User: A phenylalanine on a strand, beside a helix bearing two leucines, marks this site on the Thermodesulfobacterium twin-arginine translocation pathway signal protein. How does my nanobody meet it?

Target: MFTRRFFLKTLGLVLANPVLSFGSLLSFPERTLKIYNLHTEEKVEATYWANGEYLGEGISLLFYIFRDYRKGEVYPIDVKLFDFLFLVSQMVNPKTSICLVSGYRSPETNEFLRKATSGVASKSLHTEGKAVDFFLEDTPLEDLLKAGLNLGLGGVGYYPGRFIHLDVGRPRFWTG

Starting binder: EVQLVESGGGLVQAGGSLRLSCVASGITLSGNILAWYRQPPGNERDWVATILDDVTAYADSVKGRFTVSRDNAKNTLYLQMNSLEPEDTATYYCWDNKAKIWGQGTLVTVSS

Modelled complex:
Amino acid sequence: MFTRRFFLKTLGLVLANPVLSFGSLLSFPERTLKIYNLHTEEKVEATYWANGEYLGEGISLLFYIFRDYRKGEVYPIDVKLFDFLFLVSQMVNPKTSICLVSGYRSPETNEFLRKATSGVASKSLHTEGKAVDFFLEDTPLEDLLKAGLNLGLGGVGYYPGRFIHLDVGRPRFWTG
Amino acid sequence: EVQLVESGGGLVQAGGSLRLSCVASGITLSGNILAWYRQPPGNERDWVATILDDVTAYADSVKGRFTVSRDNAKNTLYLQMNSLEPEDTATYYCWDNKAKIWGQGTLVTVSS
């Protein structure tokens, strides 16, 4: 019944959202992502790392839910992206699943979106399995933004009222 | 009207330091997402640093050498640049996300 999170909140102890770093990954015996795909309404809870190893079953579940849903195409996602997303989520102590807005985009899907909307790049890390657009319903976007900026593990894009973009390219920041 | 005005640029020897300022008028910087970008000669504008509340973030090329800060009483954004290298030569711009505006820029030239 009682968890570490429960004890901290019930006893009035220091907040459970410490500032994390890439080195903080080693302090987690397991890494699990809870994802709700906004477009397909699919849910996964995938443990993708445990006991010092990436787990093939969890990784495969994440590749699937990150797929280009328009084309039905599954593409390998850089596991560093999962670690970046995991650390961001841990910094904000989410109560809900990560709402996935966009994972992998095939070149065809990316071109379609580029022509149909402004602000979609012709060369996007989404087409390389290196980017995610997401939000959490229980967390202000600016808190997710602060977490991403603190970590410095890649690109961070801020889209007010919509989502946060993370990628595992060179560290950089923009707003949309 | 809303304005951002950068200053503090100039010529400096490699290894030297400069402090850039960005003074805002017509808008309060407190609580805004603020950033520094730079445009090296003949190149595109590239991100340098961002500040939001007490969170700061830096491009890899400047981390450990540059410090972004804000003085709310002076409505001013700063960039402290230490250990300058010739590759830091650029026009430096401040950016305020709330107003979605750039300053006019201040030129920094680092001589070897």
């Amino acid at each position: 019944m009682f968890t570490r999170r429960f004890f901290l909140k019930t006893l009035g102890l220091v907040l459970a959202n410490p500032v994390l770093s890439f080195g903080s990954l080693l302090s987690f015996p397991e890494r699990t992502l809870k994802i709700y795909n906004l477009h397909t309404e699919e849910k996964v809870e995938a443990t993708y790392w445990a006991n010092g190893e990436y787990l093939g079953e969890g990784i495969s579940l994440l590749f699937y839910i990150f797929r280009d849903y328009r084309k039905g195409e599954v593409y390998p996602i850089d596991v560093k992206l999962f670690d970046f997303l995991f650390l961001v989520s841990q910094m904000v102590n989410p109560k809900t699943s990560i709402c996935l807005v966009s994972g992998y985009r095939s070149p065809e899907t990316n071109e379609f979106l580029r022509k149909a909307t402004s602000g979609v790049a012709s060369k996007s890390l989404h087409t390389e399995g290196k980017a995610v657009d997401f939000f959490l319903e229980d967390t202000p976007l600016e808190d997710l933004l602060k977490a991403g900026l603190n970590l410095g593990l890649g690109g961070v894009g801020y889209y007010p009222g919509r989502f946060i973009h993370l990628d595992v390219g060179r560290p950089r920041f923009w707003t949309g | 009207e809303v304005q951002l005005v950068e200053s503090g640029g100039g010529l400096v020897q490699a290894g030297g330091s400069l402090r850039l300022s960005c003074v805002a008028s017509g808008i309060t910087l407190s609580g805004n997402i603020l950033a520094w970008y730079r445009q090296p000669p003949g190149n595109e504008r590239d991100w340098v640093a961002t500040i939001l509340d007490d969170v700061t973030a830096y491009a890899d090329s400047v981390k450990g050498r540059f410090t972004v800060s804000r003085d709310n009483a002076k409505n001013t954004l700063y960039l402290q640049m230490n250990s300058l290298e010739p590759e830091d030569t650029a026009t430096y711009y401040c950016w305020d996300n709330k107003a979605k505006i750039w300053g006019q820029g201040t030129l920094v030239t680092v001589s070897s």

Reply: Every structure and outcome here is a computed estimate, plausible but unmeasured. Numbering is sequential along each chain, not by an antibody scheme.

That phenylalanine, target Phe173, touches binder Ile33, Trp47 and Thr50, while binder Tyr37 hydrogen-bonds to its backbone. The binder's CDR2 loop lies along the helix at target Leu145, Lys146, Leu149 and Asn150, and CDR3 reaches target Thr175.

User: If Thr50 to Ala and Val55 to Ile go into the binder, is the complex more or less stable?

Reply: Much less stable, by prediction. In CDR2, Thr50 rests on target Phe173, and Val55 on target Lys146 and Asn150. This candidate cannot be placed reliably, and neither replacement can be blamed alone. The start remains the baseline, our best design so far.

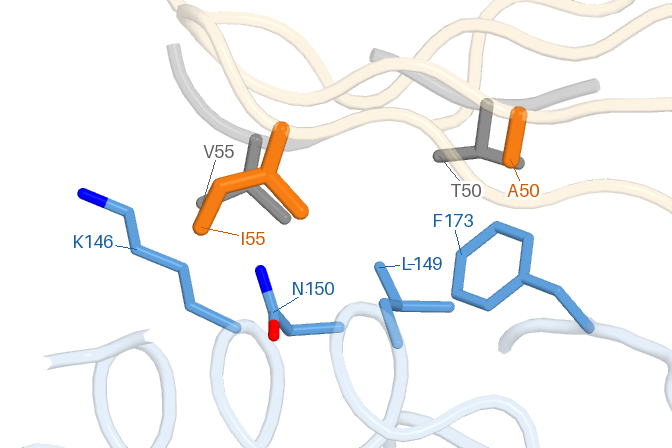
Thr50 to Ala and Val55 to Ile, old side chains gray and new orange, with target Lys146, Leu149, Asn150 and Phe173 blue. These views use one predicted model apiece and draw its polar contacts as dashes; the description keeps to bonds found in a majority of the models.

User: Is the Asn97 to Ser candidate predicted to be the better binder?

Reply: No, predicted comparable, so the baseline stays. The shorter serine loses this CDR3 position's hydrogen bond and packing with target Thr175, but binder Trp95 settles against that threonine, perhaps compensating.

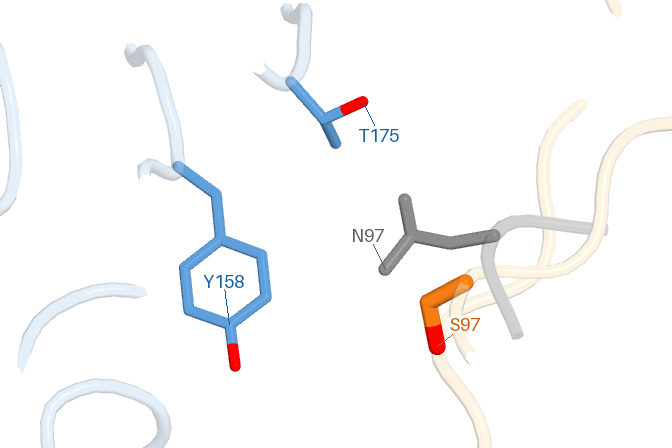
Asn97 to Ser, with target Tyr158 and Thr175.

User: Does Leu52 to His with Asp53 to Met retain, exceed or fall short of the baseline's binding?

Reply: It is predicted to fall far short. In CDR2, Leu52 lies against target Leu145 and Lys146, and Asp53 forms a salt bridge with that lysine. Losing both an aliphatic side chain and a charge may hurt, but no dependable structure emerges.

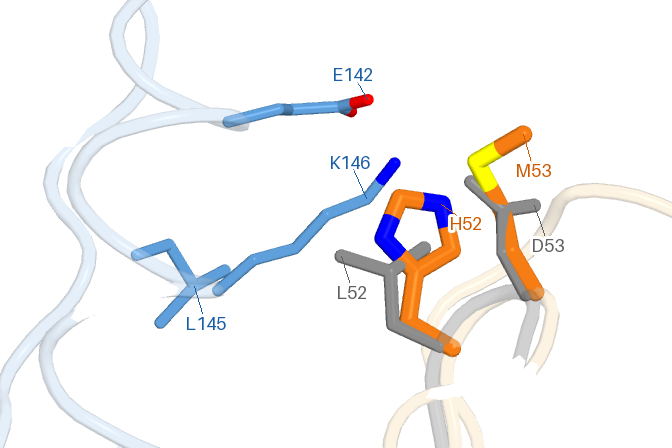
Leu52 to His and Asp53 to Met, overlaid on the earlier pose, with target Glu142, Leu145 and Lys146.

User: Would Asn97 to Asp make the complex more or less stable?

Reply: More stable, as modelled, and it enters the baseline. Aspartate keeps asparagine's shape, along with its hydrogen bond and packing with target Thr175. The charge may strengthen that bond, though the unchanged contacts don't explain the gain.

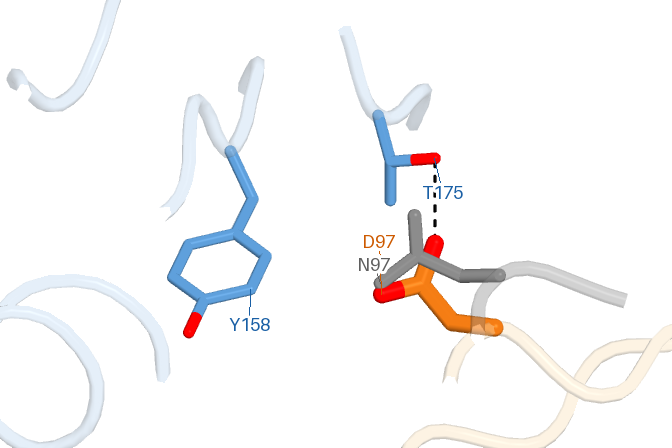
Asn97 to Asp, with target Tyr158 and Thr175.

User: Is a candidate with Ala57 to Phe and Trp95 to Gln expected to bind better?

Reply: No, predicted far worse, with no trustworthy placement. Ala57 in CDR2 sits against target Leu149, while Trp95 in CDR3 only grazes target Thr175. The new ring may crowd the helix, or the tryptophan may support its own loop.

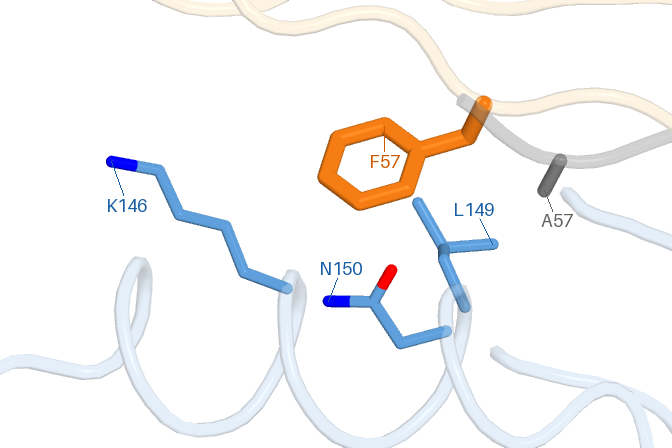
Ala57 to Phe, with target Lys146, Leu149 and Asn150.

User: Does Val55 to Phe match, exceed or fall short of the baseline?

Reply: It exceeds it in predicted binding and is carried forward. Valine touches target Lys146 and Asn150, whereas the ring covers Lys146 and Leu149, plausibly burying more nonpolar surface. Binder Trp47 also reaches Leu149, and binder Trp95 hydrogen-bonds to target Thr175. The gain comes despite binder Asp53 losing its salt bridge.

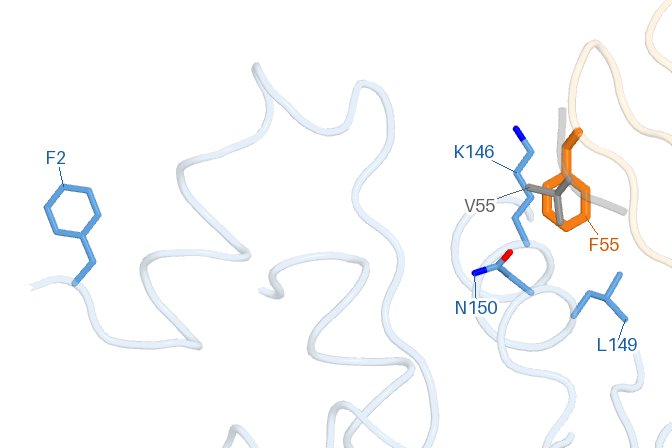
Val55 to Phe, with target Lys146, Leu149 and Asn150.

User: With Lys100 to Gly, is the complex more or less stable?

Reply: Less stable, in the prediction. Lys100 in CDR3 hydrogen-bonds to the backbone of target Gly176, and glycine makes no lasting contact. Binder Asp97 also lets go of target Thr175, suggesting that the lysine steadies this loop.

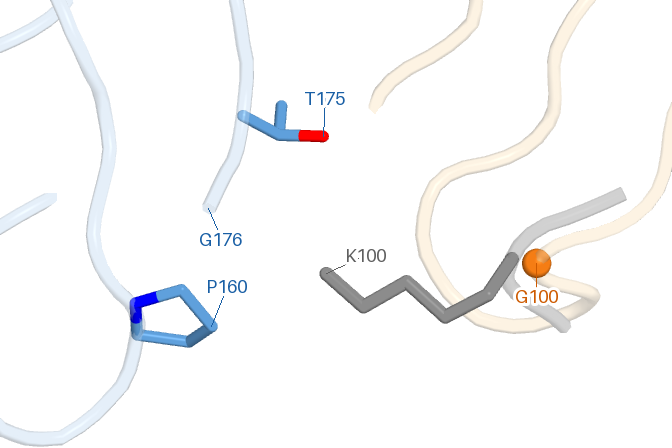
Lys100 to Gly, with target Pro160, Thr175 and Gly176.

User: Do Phe55 to Ile and Ala57 to Met make a better binder?

Reply: No, predicted much worse. Isoleucine stays on the helix, and methionine reaches beyond target Leu149 to residues including Pro171 and Arg172. However, binder Asp46 loses its salt bridge to target Arg170, and binder Trp47 and Trp95 lose their recent gains. The added contacts may displace more useful ones.

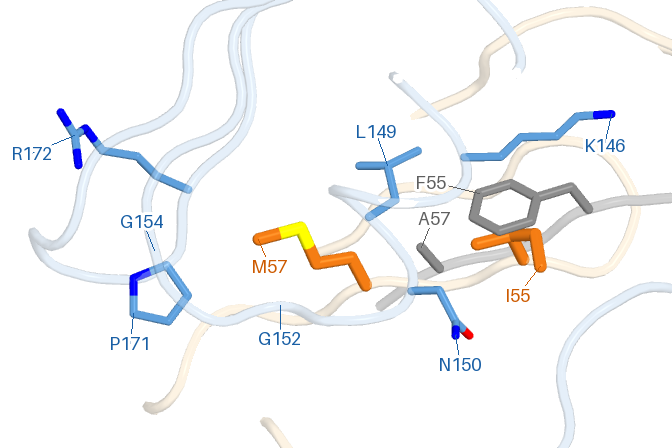
Phe55 to Ile and Ala57 to Met, with target Lys146, Leu149, Pro171 and Arg172.

User: Does Leu52 to Tyr retain the baseline's binding, beat it or fall short?

Reply: It falls far short, as computed. Both side chains lie against target Glu142 and Lys146, so the contacts leave the drop unexplained.

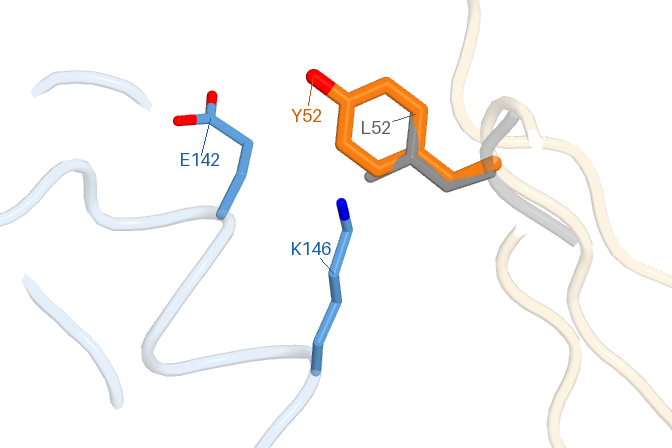
Leu52 to Tyr, with target Glu142 and Lys146.

User: If Ile33 to Val and Leu52 to Ile go in together, does stability rise or fall?

Reply: Predicted stability rises, and both join the baseline. In CDR1, valine keeps target Tyr158 and Phe173 but gives up Leu145. Position 52 trades target Glu142 for Leu145 while keeping Lys146, and binder Phe55 adds target Asn150. Leucine seems a better partner than glutamate for a nonpolar side chain, though neither replacement earns the credit alone.

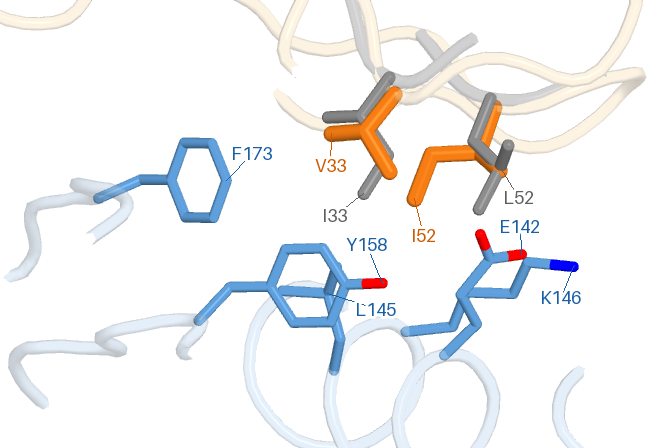
Ile33 to Val and Leu52 to Ile, with target Leu145, Lys146, Tyr158 and Phe173.

User: Is Thr50 to Arg with Phe55 to Ser predicted to bind better?

Reply: No, predicted far worse, with no convincing bound arrangement. Both baseline residues now touch target Leu149. A long, charged arginine and a small, polar serine probably suit that nonpolar patch poorly.

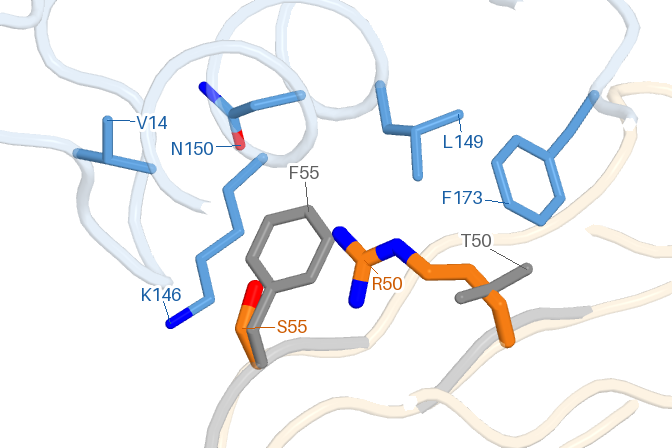
Thr50 to Arg and Phe55 to Ser, overlaid on the earlier pose, with target Lys146, Leu149 and Phe173.

User: Does Gly31 to Tyr plus Ile52 to Leu retain, exceed or fall short of baseline binding?

Reply: It is expected to fall short. Position 31 in CDR1 has no persistent target contact either way. Leucine swaps target Leu145 for Glu142 again, and binder Phe55 loses target Asn150, but either replacement could be responsible.

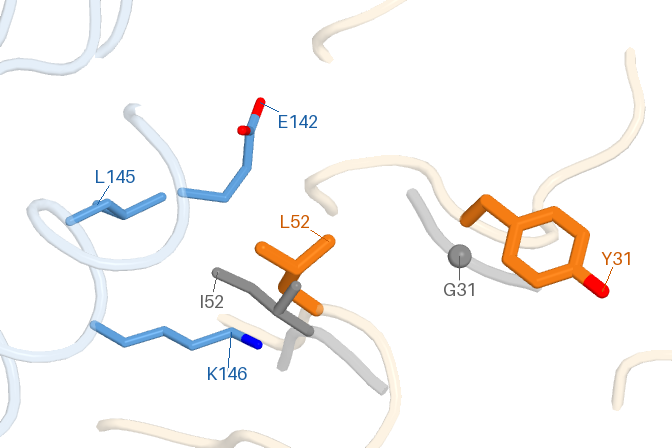
Gly31 to Tyr and Ile52 to Leu, with target Glu142, Leu145 and Lys146.

User: Would Val33 to Ala leave the complex more or less stable?

Reply: Far less stable, by prediction, and its placement is uncertain. Alanine is probably too short to span target Tyr158 and Phe173 as valine does.

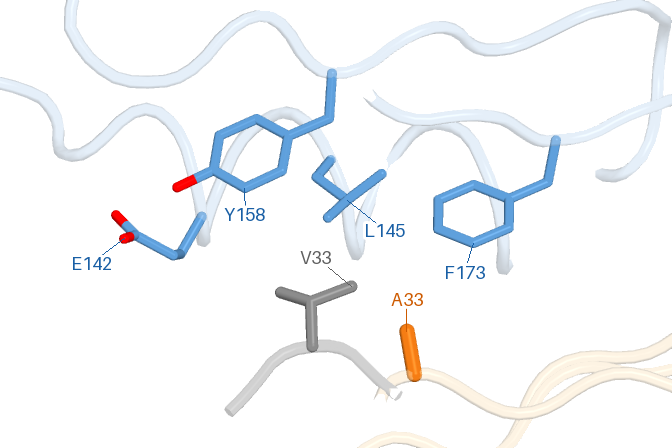
Val33 to Ala, with target Leu145, Tyr158 and Phe173.

User: Is the Val33 to Phe candidate the better binder?

Reply: No, predicted far worse. The ring adds target Leu145 and Thr175 to valine's contacts, but the binder shifts. Despite new polar contacts elsewhere, its Trp47 leaves target Leu149 and Phe173, and its Thr50 leaves Leu149. The bulk seems to pry the central packing apart.

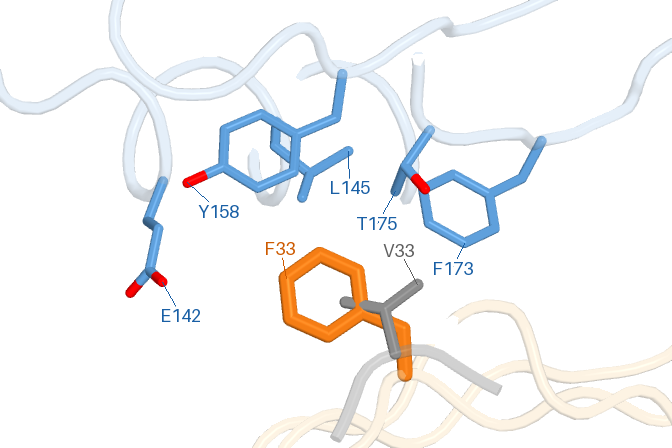
Val33 to Phe, with target Leu145, Tyr158, Phe173 and Thr175.

User: Does Thr50 to Phe match, exceed or fall short of the baseline?

Reply: Its computed binding falls far short. Threonine fits against target Leu149, where a ring may lack room, although no reliable pose confirms that.

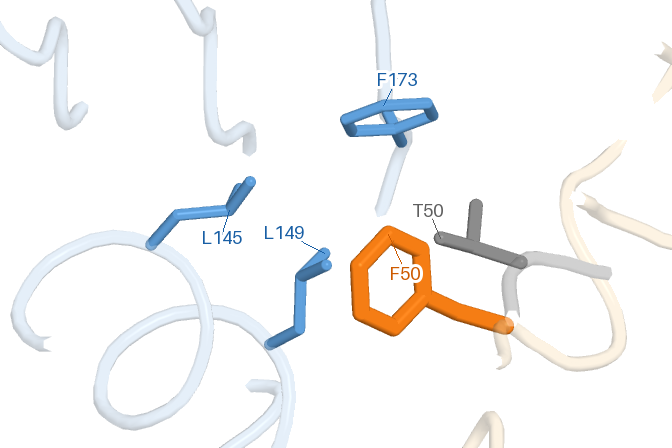
Thr50 to Phe, with target Leu145, Leu149 and Phe173.

User: With Gly31 to Tyr alone, is the complex more or less stable?

Reply: Less stable, as modelled. Glycine holds no steady contact and tyrosine merely brushes target Glu142, so the contacts explain little. The loop may need glycine's backbone freedom.

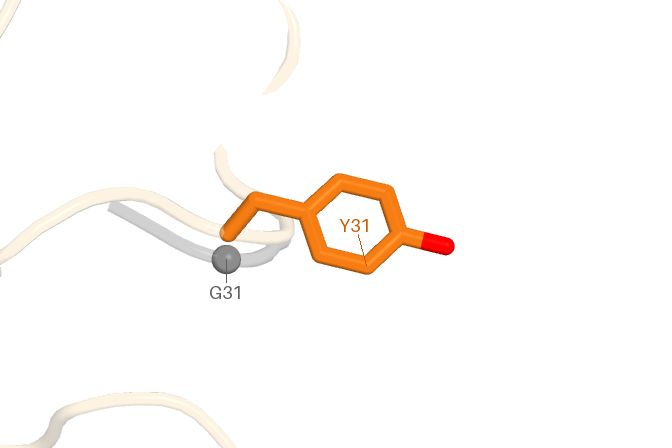
Gly31 to Tyr, with no target residue near enough to draw.

User: Is Ile52 to Arg predicted to improve binding?

Reply: No, predicted much worse. Isoleucine lies on target Leu145 and Lys146, whereas arginine meets target Pro76 with the binder in a different pose. A positive charge is probably unwelcome beside that leucine and lysine.

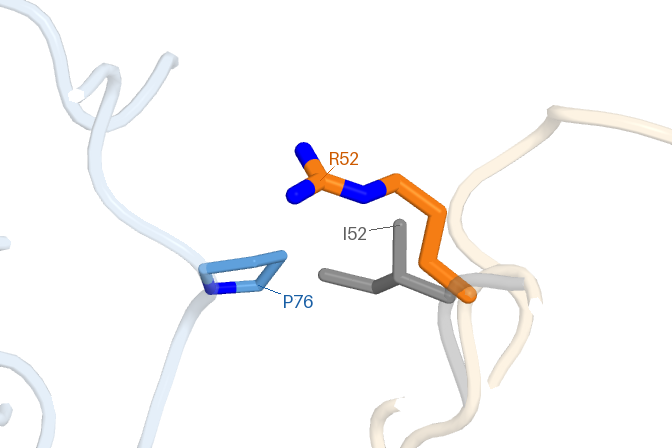
Ile52 to Arg, with the old binder overlaid on the new pose, and target Pro76.

User: Does Phe55 to Tyr retain, exceed or fall short of the baseline's binding?

Reply: It falls far short in the prediction. Tyrosine still covers target Lys146 and Leu149 and adds hydrogen bonds to the backbone of Lys146 and Asn150. However, packing against Asn150 goes, and binder Thr50 loses Leu149. The new bonds may not repay the cost of stripping water from the hydroxyl.

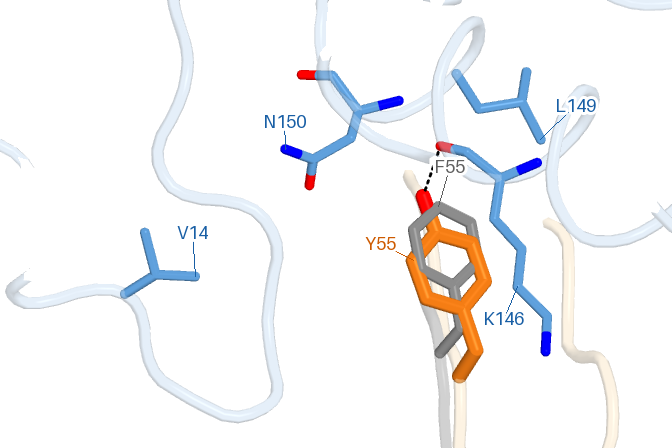
Phe55 to Tyr, with target Lys146, Leu149 and Asn150.

User: Which design is best overall?

Reply: The one carrying Ile33 to Val, Leu52 to Ile, Val55 to Phe and Asn97 to Asp. It is predicted to bind far better than the start, with a confidently modelled interface.

Its sequence: EVQLVESGGGLVQAGGSLRLSCVASGITLSGNVLAWYRQPPGNERDWVATIIDDFTAYADSVKGRFTVSRDNAKNTLYLQMNSLEPEDTATYYCWDDKAKIWGQGTLVTVSS

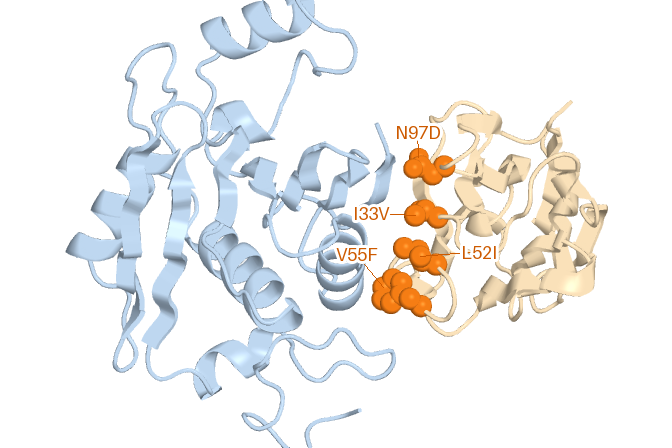
The final complex, target pale blue and binder pale orange, with side chains that differ from the start as orange spheres.

User: What does this target want from a binder?

Reply: The predictions favor closely fitted, largely nonpolar cover for the helix and the neighboring aromatic residues. On the binder, that means a medium, branched Val33 against target Tyr158 and Phe173, an aliphatic Ile52 against target Leu145 and Lys146, and a hydroxyl-free Phe55 over target Leu149, joined there by binder Trp47 and the small Thr50 and Ala57.

They also favor keeping the surrounding polar links: binder Tyr37 to the target Phe173 backbone, Asp46 to target Arg170, Trp95 and Asp97 to target Thr175, and Lys100 to the target Gly176 backbone.

On the binder, they disfavor rings at 31, 33, 50 and 52, alanine at 33, arginine at 52, tyrosine at 55 and glycine at 100. Bulk at 57 is suspect too, though it appears only in paired replacements. Extra contacts seem to help little when they disturb the packing on target Leu149 and Phe173.